Scientist: The target is a DUF3006 domain-containing protein from Bacillaceae: MNKYTVDRFEGNLVILLKKGDESIQKELSKEYFPDELQEGDIVRKYTKNGNFRYEVLAEETKNRKTTADNLLEKIKRKNNTEEGD

The starting design is an antibody Fv, numbered sequentially along each chain: VH: EVQLVESGPALVKPTQTLTLTCSFSGFSLSTTGIGVSWIRQPPGKALEWLALIYSYDGKDYITYSSSLKTRLTISKDTSKSQVVLTMTNMDPVDTATYYCARAVHHDFTEQFSFDLWGRGTLVTVSS VL: QPVLTQPPSASGTPGQRVTISCSGSSSNIGANAVSWYQQVPGTAPKLLIYGSKYRASGVPDRFSGSKSATSASLAISGLQSEDEADYYCAARVSIDTQETVFGGGTKLTVL

In silico complex, binder last:
Amino acid sequence: MNKYTVDRFEGNLVILLKKGDESIQKELSKEYFPDELQEGDIVRKYTKNGNFRYEVLAEETKNRKTTADNLLEKIKRKNNTEEGD
Amino acid sequence: EVQLVESGPALVKPTQTLTLTCSFSGFSLSTTGIGVSWIRQPPGKALEWLALIYSYDGKDYITYSSSLKTRLTISKDTSKSQVVLTMTNMDPVDTATYYCARAVHHDFTEQFSFDLWGRGTLVTVSS
Amino acid sequence: QPVLTQPPSASGTPGQRVTISCSGSSSNIGANAVSWYQQVPGTAPKLLIYGSKYRASGVPDRFSGSKSATSASLAISGLQSEDEADYYCAARVSIDTQETVFGGGTKLTVL
Repeated sequence: MNKYTVDRFEGNLVILLKKGDESIQKELSKEYFPDELQEGDIVRKYTKNGNFRYEVLAEETKNRKTTADNLLEKIKRKNNTEEGD
Repeated sequence: EVQLVESGPALVKPTQTLTLTCSFSGFSLSTTGIGVSWIRQPPGKALEWLALIYSYDGKDYITYSSSLKTRLTISKDTSKSQVVLTMTNMDPVDTATYYCARAVHHDFTEQFSFDLWGRGTLVTVSS
Repeated sequence: QPVLTQPPSASGTPGQRVTISCSGSSSNIGANAVSWYQQVPGTAPKLLIYGSKYRASGVPDRFSGSKSATSASLAISGLQSEDEADYYCAARVSIDTQETVFGGGTKLTVL
């Protein structure tokens, strides 16, 4: 529900897209996030001492990356088969 | 209609405790991302932020000005639509107009802004 | 010394563009959005700009805000006599607290 994908970085800003509705965006300084944040990470908002922070959902991020890698491999195999015609 | 009105004594003696009440209507302090902040302004001087109380995901959070923290207490009574600020050990330098304001959290930037203000109440601290 | 520094005064003539600066640090303006408030003498402050650049409801589009590094700016185009007021910037001290600080204020005079 409160999950977002890291879409891109714009200087010190992180641009988030809400999972399930990418018309909803956030623009937040990098300080709201853990170090080593990467594009494509899936994050969740949480409260820390009355302030808002974001944490990377490691398992969900990994599963998304694995699904994307598998889809890309399918596309590469399909393209190679069509070219071999 | 959304309104906030400050009430309390106009005159306080040094060392006394000031109690101010913010009575509001048209919104609820149980709404996530909604709160009330107190801000004061000494005559002819700049705005000075004092405290914030807000609700998020069914919990209440409070923050005080770091320089005045030991003198301030903020609380709410949701059933009466009121927020109360208490400030101990009043001094003539605390003479100011005291405002309460609705604080609204903006998810886009994770920031509060003070989008509606009461008219303010002048508190004079004098013997 | 205020944590957020504004020029104490600014002036312009009707129709001109005026800018008001707000200087801070990496922990406040550098990491956090800026809000701007207008205070007509004798009245309570009114929110003009939140999130550094978004106008509050009912605020004319001749008011705009921007932020770069550790500074923020309020611009008023097409200056009008009713814009004569005090203007305050505000920002959180850091992302570790909801504590907010105001700038010292800028008195805008319309000549």

How does it sit?

Colleague: All structures and binding changes here are computed predictions, unconfirmed by measurement. In CDR-H3, heavy-chain Glu110 forms salt bridges with target Lys26 and Lys45 and hydrogen-bonds to target Tyr54. Heavy-chain Asp107 also pairs with Lys45, while heavy-chain Tyr56 and His105 rest against target Phe52. Light-chain CDR-L3 meets target Tyr32, Asn51 and Arg53.

Scientist: Would light-chain Arg92Ile be a gain or a loss for binding?

Colleague: Neither one, as predicted, so the start remains the working design. Isoleucine cannot keep arginine's hydrogen bond to target Tyr32, which suggests that bond is dispensable.

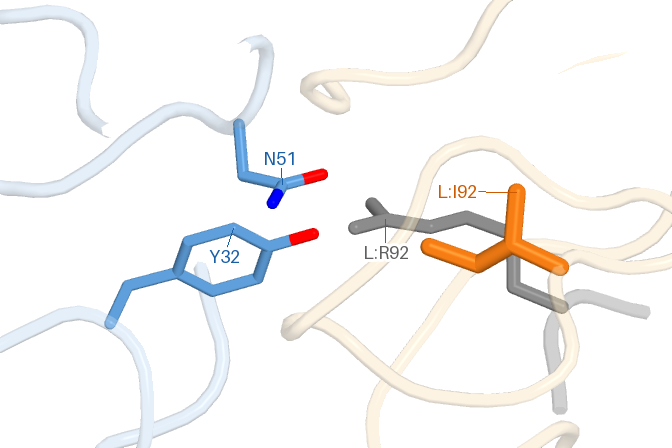
Light-chain Arg92Ile near target Tyr32 and Asn51, with the old side chain gray, the new orange and target residues blue. Throughout, dashed lines are the polar contacts of just the one model drawn; the text follows the consensus of the predictions, so the two can differ.

Scientist: What is the expected outcome of heavy-chain Tyr56Trp with Glu110Met?

Colleague: Probably diminished binding. Both original residues bond to target Lys45, and neither replacement can be placed reliably. Losing the negative charge is a plausible cause, but the bulkier tryptophan could contribute.

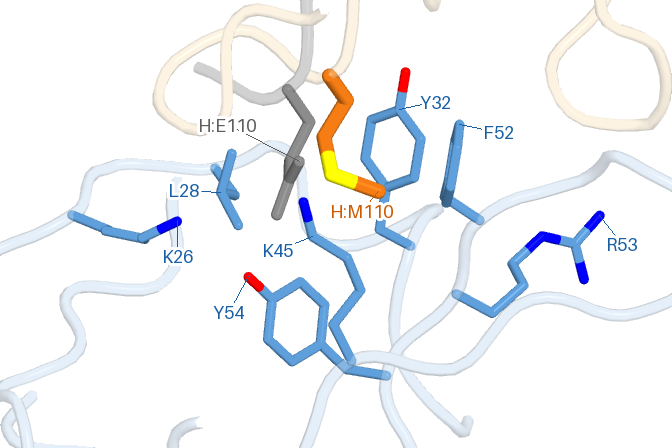
Heavy-chain Glu110Met near target Lys26, Lys45 and Tyr54.

Scientist: Would heavy-chain Tyr54Phe with light-chain Tyr54Arg help or hurt?

Colleague: Help, by prediction, and both enter the working design. Without the hydroxyl, phenylalanine lies against target Gly50 instead of hydrogen-bonding to its backbone, and heavy-chain Tyr61 gains contact with target Asn49. Light-chain position 54 has no stable contact before or after, though neither edit can be credited alone.

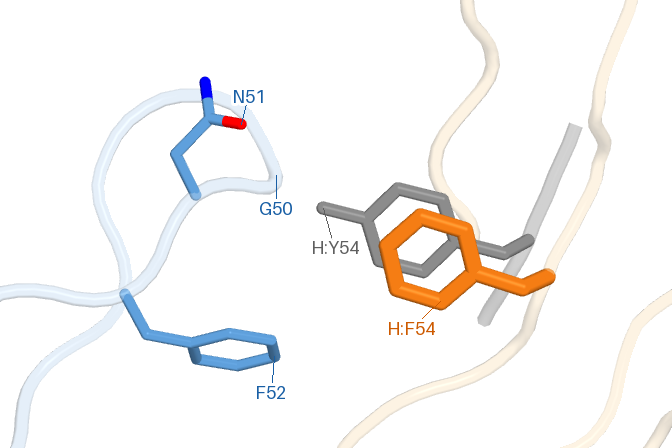
Heavy-chain Tyr54Phe near target Gly50, Asn51 and Phe52.

Scientist: Is light-chain Asp96Pro a gain or a loss?

Colleague: A large predicted loss. Aspartate makes a salt bridge with target Arg53 and a backbone hydrogen bond to target Asn51. Proline keeps neither, consistent with its lack of both charge and a backbone amide hydrogen.

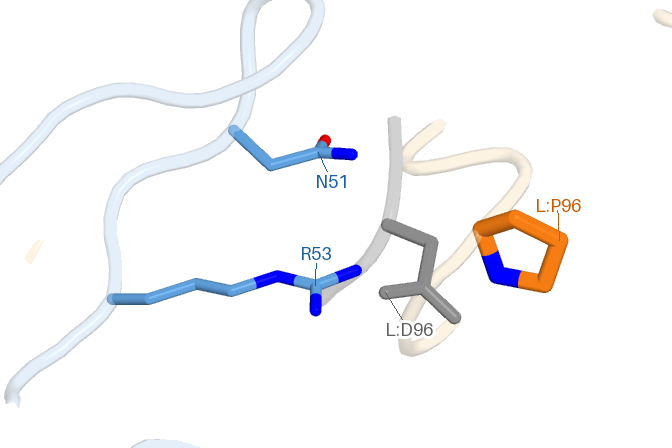
Light-chain Asp96Pro near target Asn51 and Arg53.

Scientist: What should we expect from heavy-chain Glu110Gln with light-chain Thr97Asn?

Colleague: Probably greatly diminished binding. Glutamine removes the charge facing the target lysines, and the threonine being replaced has a backbone hydrogen bond to target Asn51. The new arrangement is uncertain, so contacts cannot settle the cause.

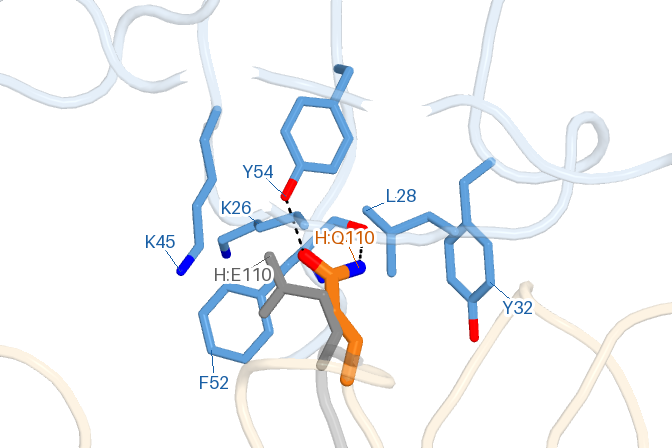
Heavy-chain Glu110Gln near target Lys26, Lys45 and Tyr54.

Scientist: Would heavy-chain Glu110Gln help or hurt alongside heavy-chain Phe108Met?

Colleague: Hurt badly, the prediction says. Glutamine keeps the hydrogen bond to target Tyr54 but loses both salt bridges. Methionine only brushes the target strand where phenylalanine packs and makes a backbone hydrogen bond with Glu27. Either loss could matter.

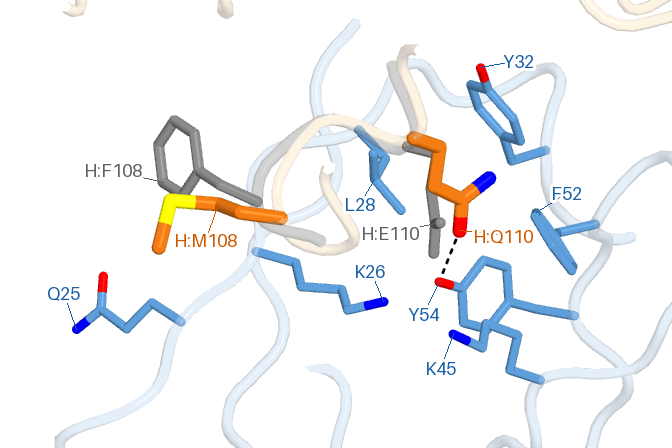
Heavy-chain Glu110Gln and Phe108Met near target Gln25, Lys26 and Lys45.

Scientist: Are heavy-chain Asp57Glu and Asp107Glu together a gain or a loss?

Colleague: A predicted gain, and both are carried forward. Position 57 only grazes target Asn2 either way. Glu107 keeps the salt bridge to target Lys45 and adds one to Lys26. Its extra methylene plausibly supplies the reach, although this round does not separate the edits.

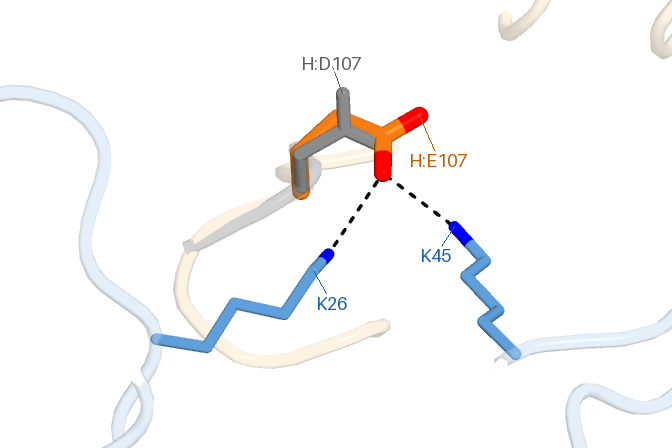
Heavy-chain Asp107Glu near target Lys26 and Lys45.

Scientist: What is the expected outcome of heavy-chain Thr109Asn?

Colleague: Probably improved binding, so it joins the working design. Both side chains merely skim target Glu27, Leu28 and Tyr32. However, light-chain Arg54, introduced earlier, now forms a salt bridge with target Glu27, so the benefit may be indirect, through how the loops settle.

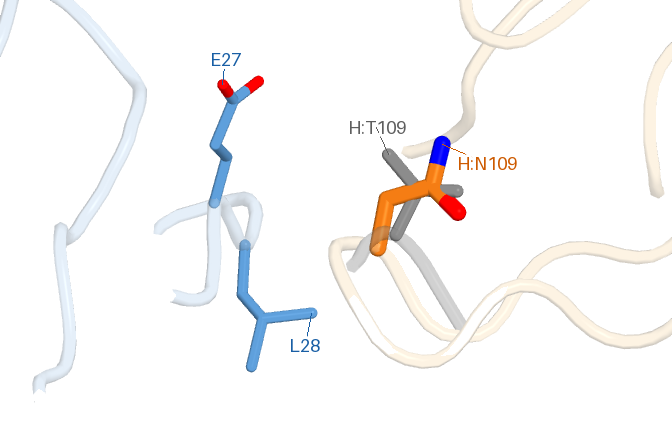
Heavy-chain Thr109Asn near target Glu27 and Leu28.

Scientist: Would heavy-chain His105Tyr with light-chain Ile95Thr help or hurt?

Colleague: Hurt considerably, as modelled. Tyrosine stays against target Phe52 and adds a hydrogen bond to target Lys45, but heavy-chain Tyr56 and Glu110 stop packing on that lysine. The smaller threonine retains contact with target Tyr32 and loses Glu31. Lost packing may outweigh the new bond.

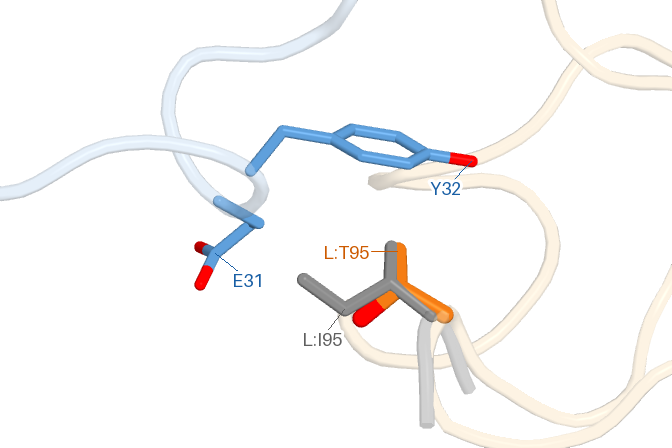
Light-chain Ile95Thr near target Glu31 and Tyr32.

Scientist: Would light-chain Ala31Gly with Arg92Asp be a gain or a loss?

Colleague: A computed loss. Glycine lacks the methyl that meets target Glu31, and aspartate gives up the hydrogen bond to target Tyr32. Since isoleucine at 92 is tolerated, the missing methyl or an acid near Glu31 seems likelier to matter than that bond.

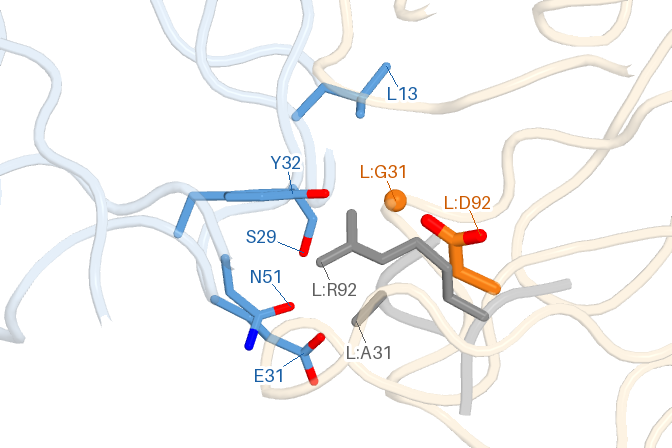
Light-chain Ala31Gly and Arg92Asp near target Ser29, Glu31 and Tyr32.

Scientist: What do you expect of heavy-chain Glu110Trp?

Colleague: Probably much weaker binding, and here the edit stands alone. Tryptophan has no reliable modelled position. Presumably a bulky neutral ring is a poor substitute for a carboxylate held by two target lysines and a tyrosine.

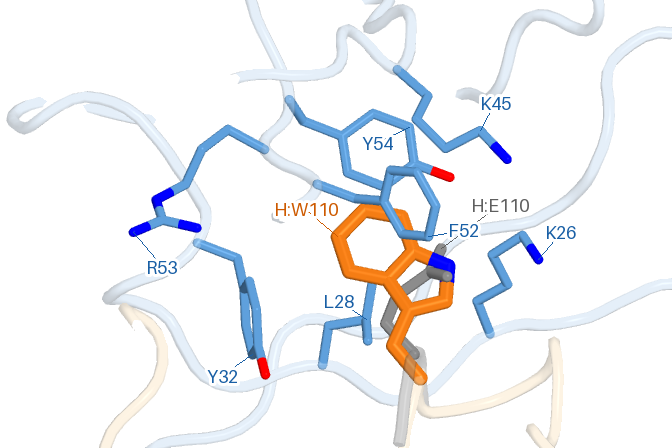
Heavy-chain Glu110Trp near target Lys26, Lys45 and Tyr54.

Scientist: Does heavy-chain Glu110Ile with light-chain Arg54Thr help or hurt?

Colleague: It is predicted to hurt severely. Isoleucine still touches target Leu28 and Phe52 but cannot pair with the lysines, while threonine drops the salt bridge to target Glu27. Heavy-chain Glu107 also loses its bridge to target Lys26, so charge pairing suffers on both chains.

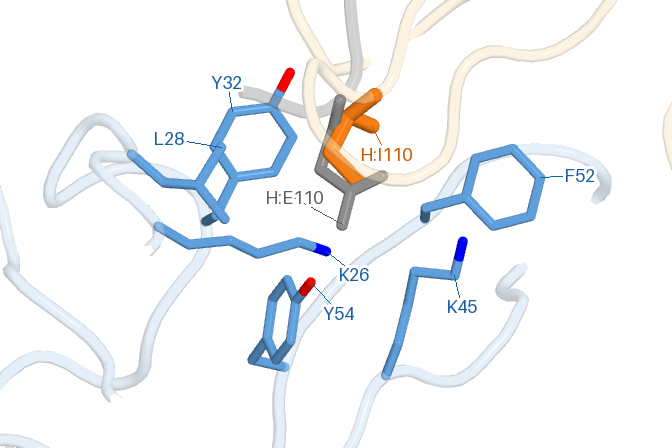
Heavy-chain Glu110Ile near target Leu28, Tyr32 and Phe52.

Scientist: Is heavy-chain Tyr56Leu with light-chain Gln98Tyr a gain or a loss?

Colleague: A predicted loss. Leucine keeps contact with target Phe52 but loses tyrosine's hydrogen bond and packing with target Lys45. Light-chain Tyr98 preserves the bond to target Gly50 and adds contact with Asn51. That points tentatively to the heavy-chain edit, whose neighbours also lose packing.

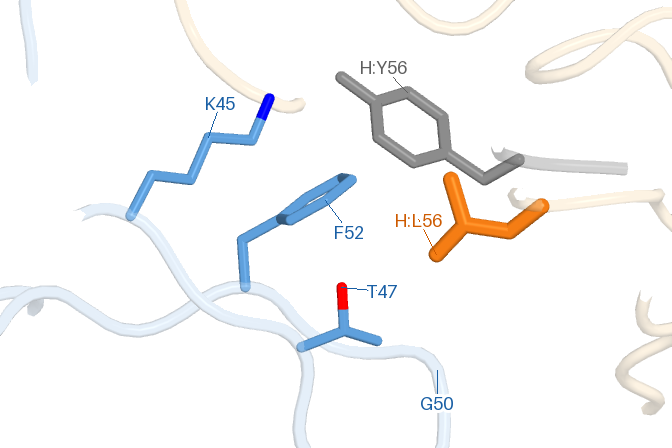
Heavy-chain Tyr56Leu near target Lys45 and Phe52.

Scientist: What is the expected outcome of heavy-chain Phe108Leu with light-chain Ala31Lys?

Colleague: Probably sharply diminished binding. Lysine gains a salt bridge with target Glu31, but leucine loses the packing and backbone hydrogen bond with target Glu27, and light-chain Arg54 lets go of Glu27 too. The phenylalanine ring may help hold CDR-H3 against this strand.

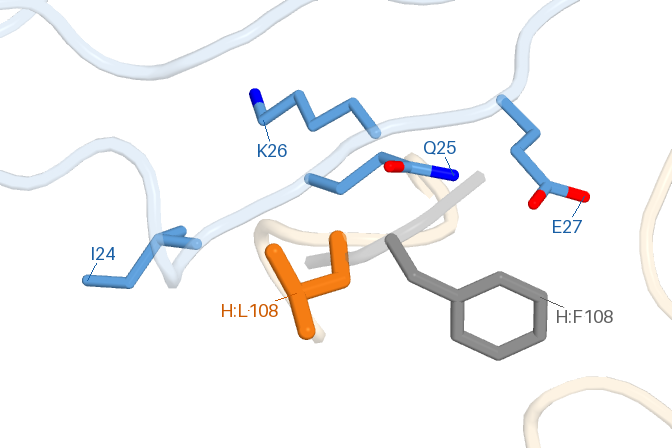
Heavy-chain Phe108Leu near target Gln25, Lys26 and Glu27.

Scientist: Would heavy-chain Glu110Leu with light-chain Arg92Val help or hurt?

Colleague: Hurt greatly, by prediction. Leucine nestles among target Leu28, Tyr32, Lys45 and Phe52 without glutamate's salt bridges or hydrogen bond, and valine loses the bond to Tyr32. Given the tolerance for isoleucine at 92, the likelier lesson is that hydrophobic contact cannot replace the carboxylate.

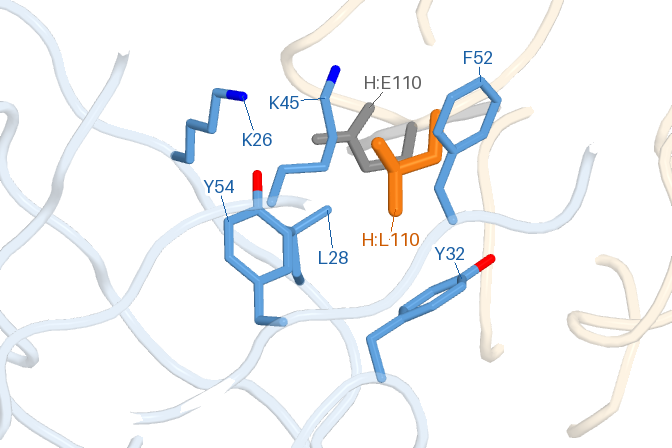
Heavy-chain Glu110Leu near target Leu28, Lys45 and Phe52.

Scientist: Would light-chain Ala31Ser be a gain or a loss?

Colleague: Neither one, as computed, so alanine stays. Serine trades packing against target Glu31 for a hydrogen bond to it, and adds a backbone bond to target Ser29. Those bonds may only repay the cost of shedding water.

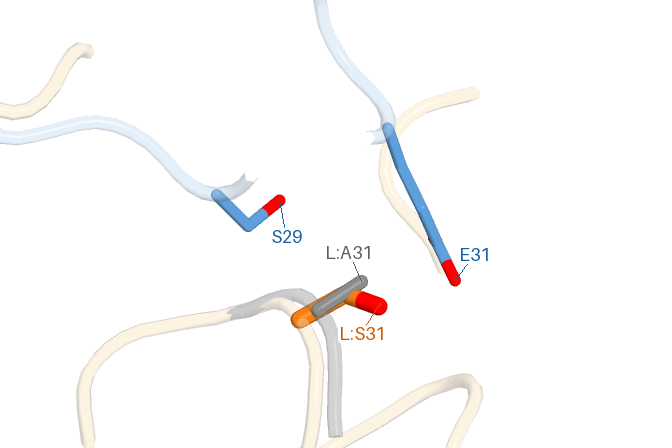
Light-chain Ala31Ser near target Ser29 and Glu31.

Scientist: Which design comes out best overall?

Colleague: The one carrying heavy-chain Tyr54Phe, Asp57Glu, Asp107Glu and Thr109Asn with light-chain Tyr54Arg. It has a confidently modelled interface and is predicted to bind far better than the start: VH: EVQLVESGPALVKPTQTLTLTCSFSGFSLSTTGIGVSWIRQPPGKALEWLALIFSYEGKDYITYSSSLKTRLTISKDTSKSQVVLTMTNMDPVDTATYYCARAVHHEFNEQFSFDLWGRGTLVTVSS VL: QPVLTQPPSASGTPGQRVTISCSGSSSNIGANAVSWYQQVPGTAPKLLIYGSKRRASGVPDRFSGSKSATSASLAISGLQSEDEADYYCAARVSIDTQETVFGGGTKLTVL

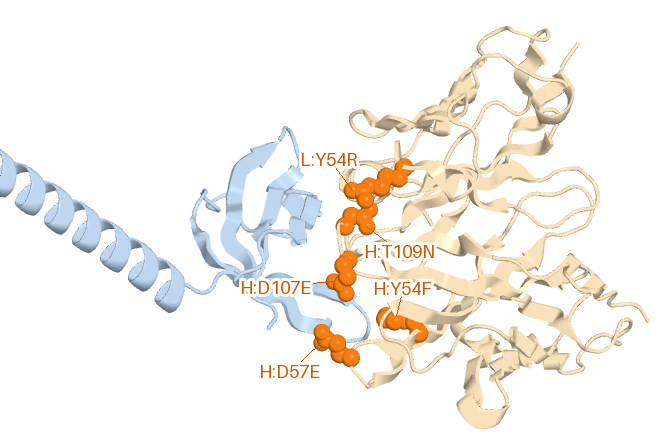
The whole final complex, with the target pale blue, the binder pale orange and side chains differing from the start as orange spheres.

Scientist: So what does this target want from a binder?

Colleague: Above all, the predictions favor acids facing target Lys26 and Lys45: glutamate at heavy-chain 110, supported by another at 107. Every round replacing Glu110 fares worse, though only tryptophan is tried alone. They also favor aromatic rings at heavy-chain 54 and 56 around target Phe52, phenylalanine at heavy-chain 108 beside target Glu27, and asparagine at heavy-chain 109.

On the light chain, they favor Asp96 opposite target Arg53 and, less certainly, Arg54 opposite target Glu27 and Ile95 against target Glu31 and Tyr32. Light-chain 31 accepts alanine or serine, and 92 arginine or isoleucine. The predictions argue against proline at light-chain 96, and against trading established salt bridges or backbone hydrogen bonds for hydrophobic bulk or a new contact elsewhere.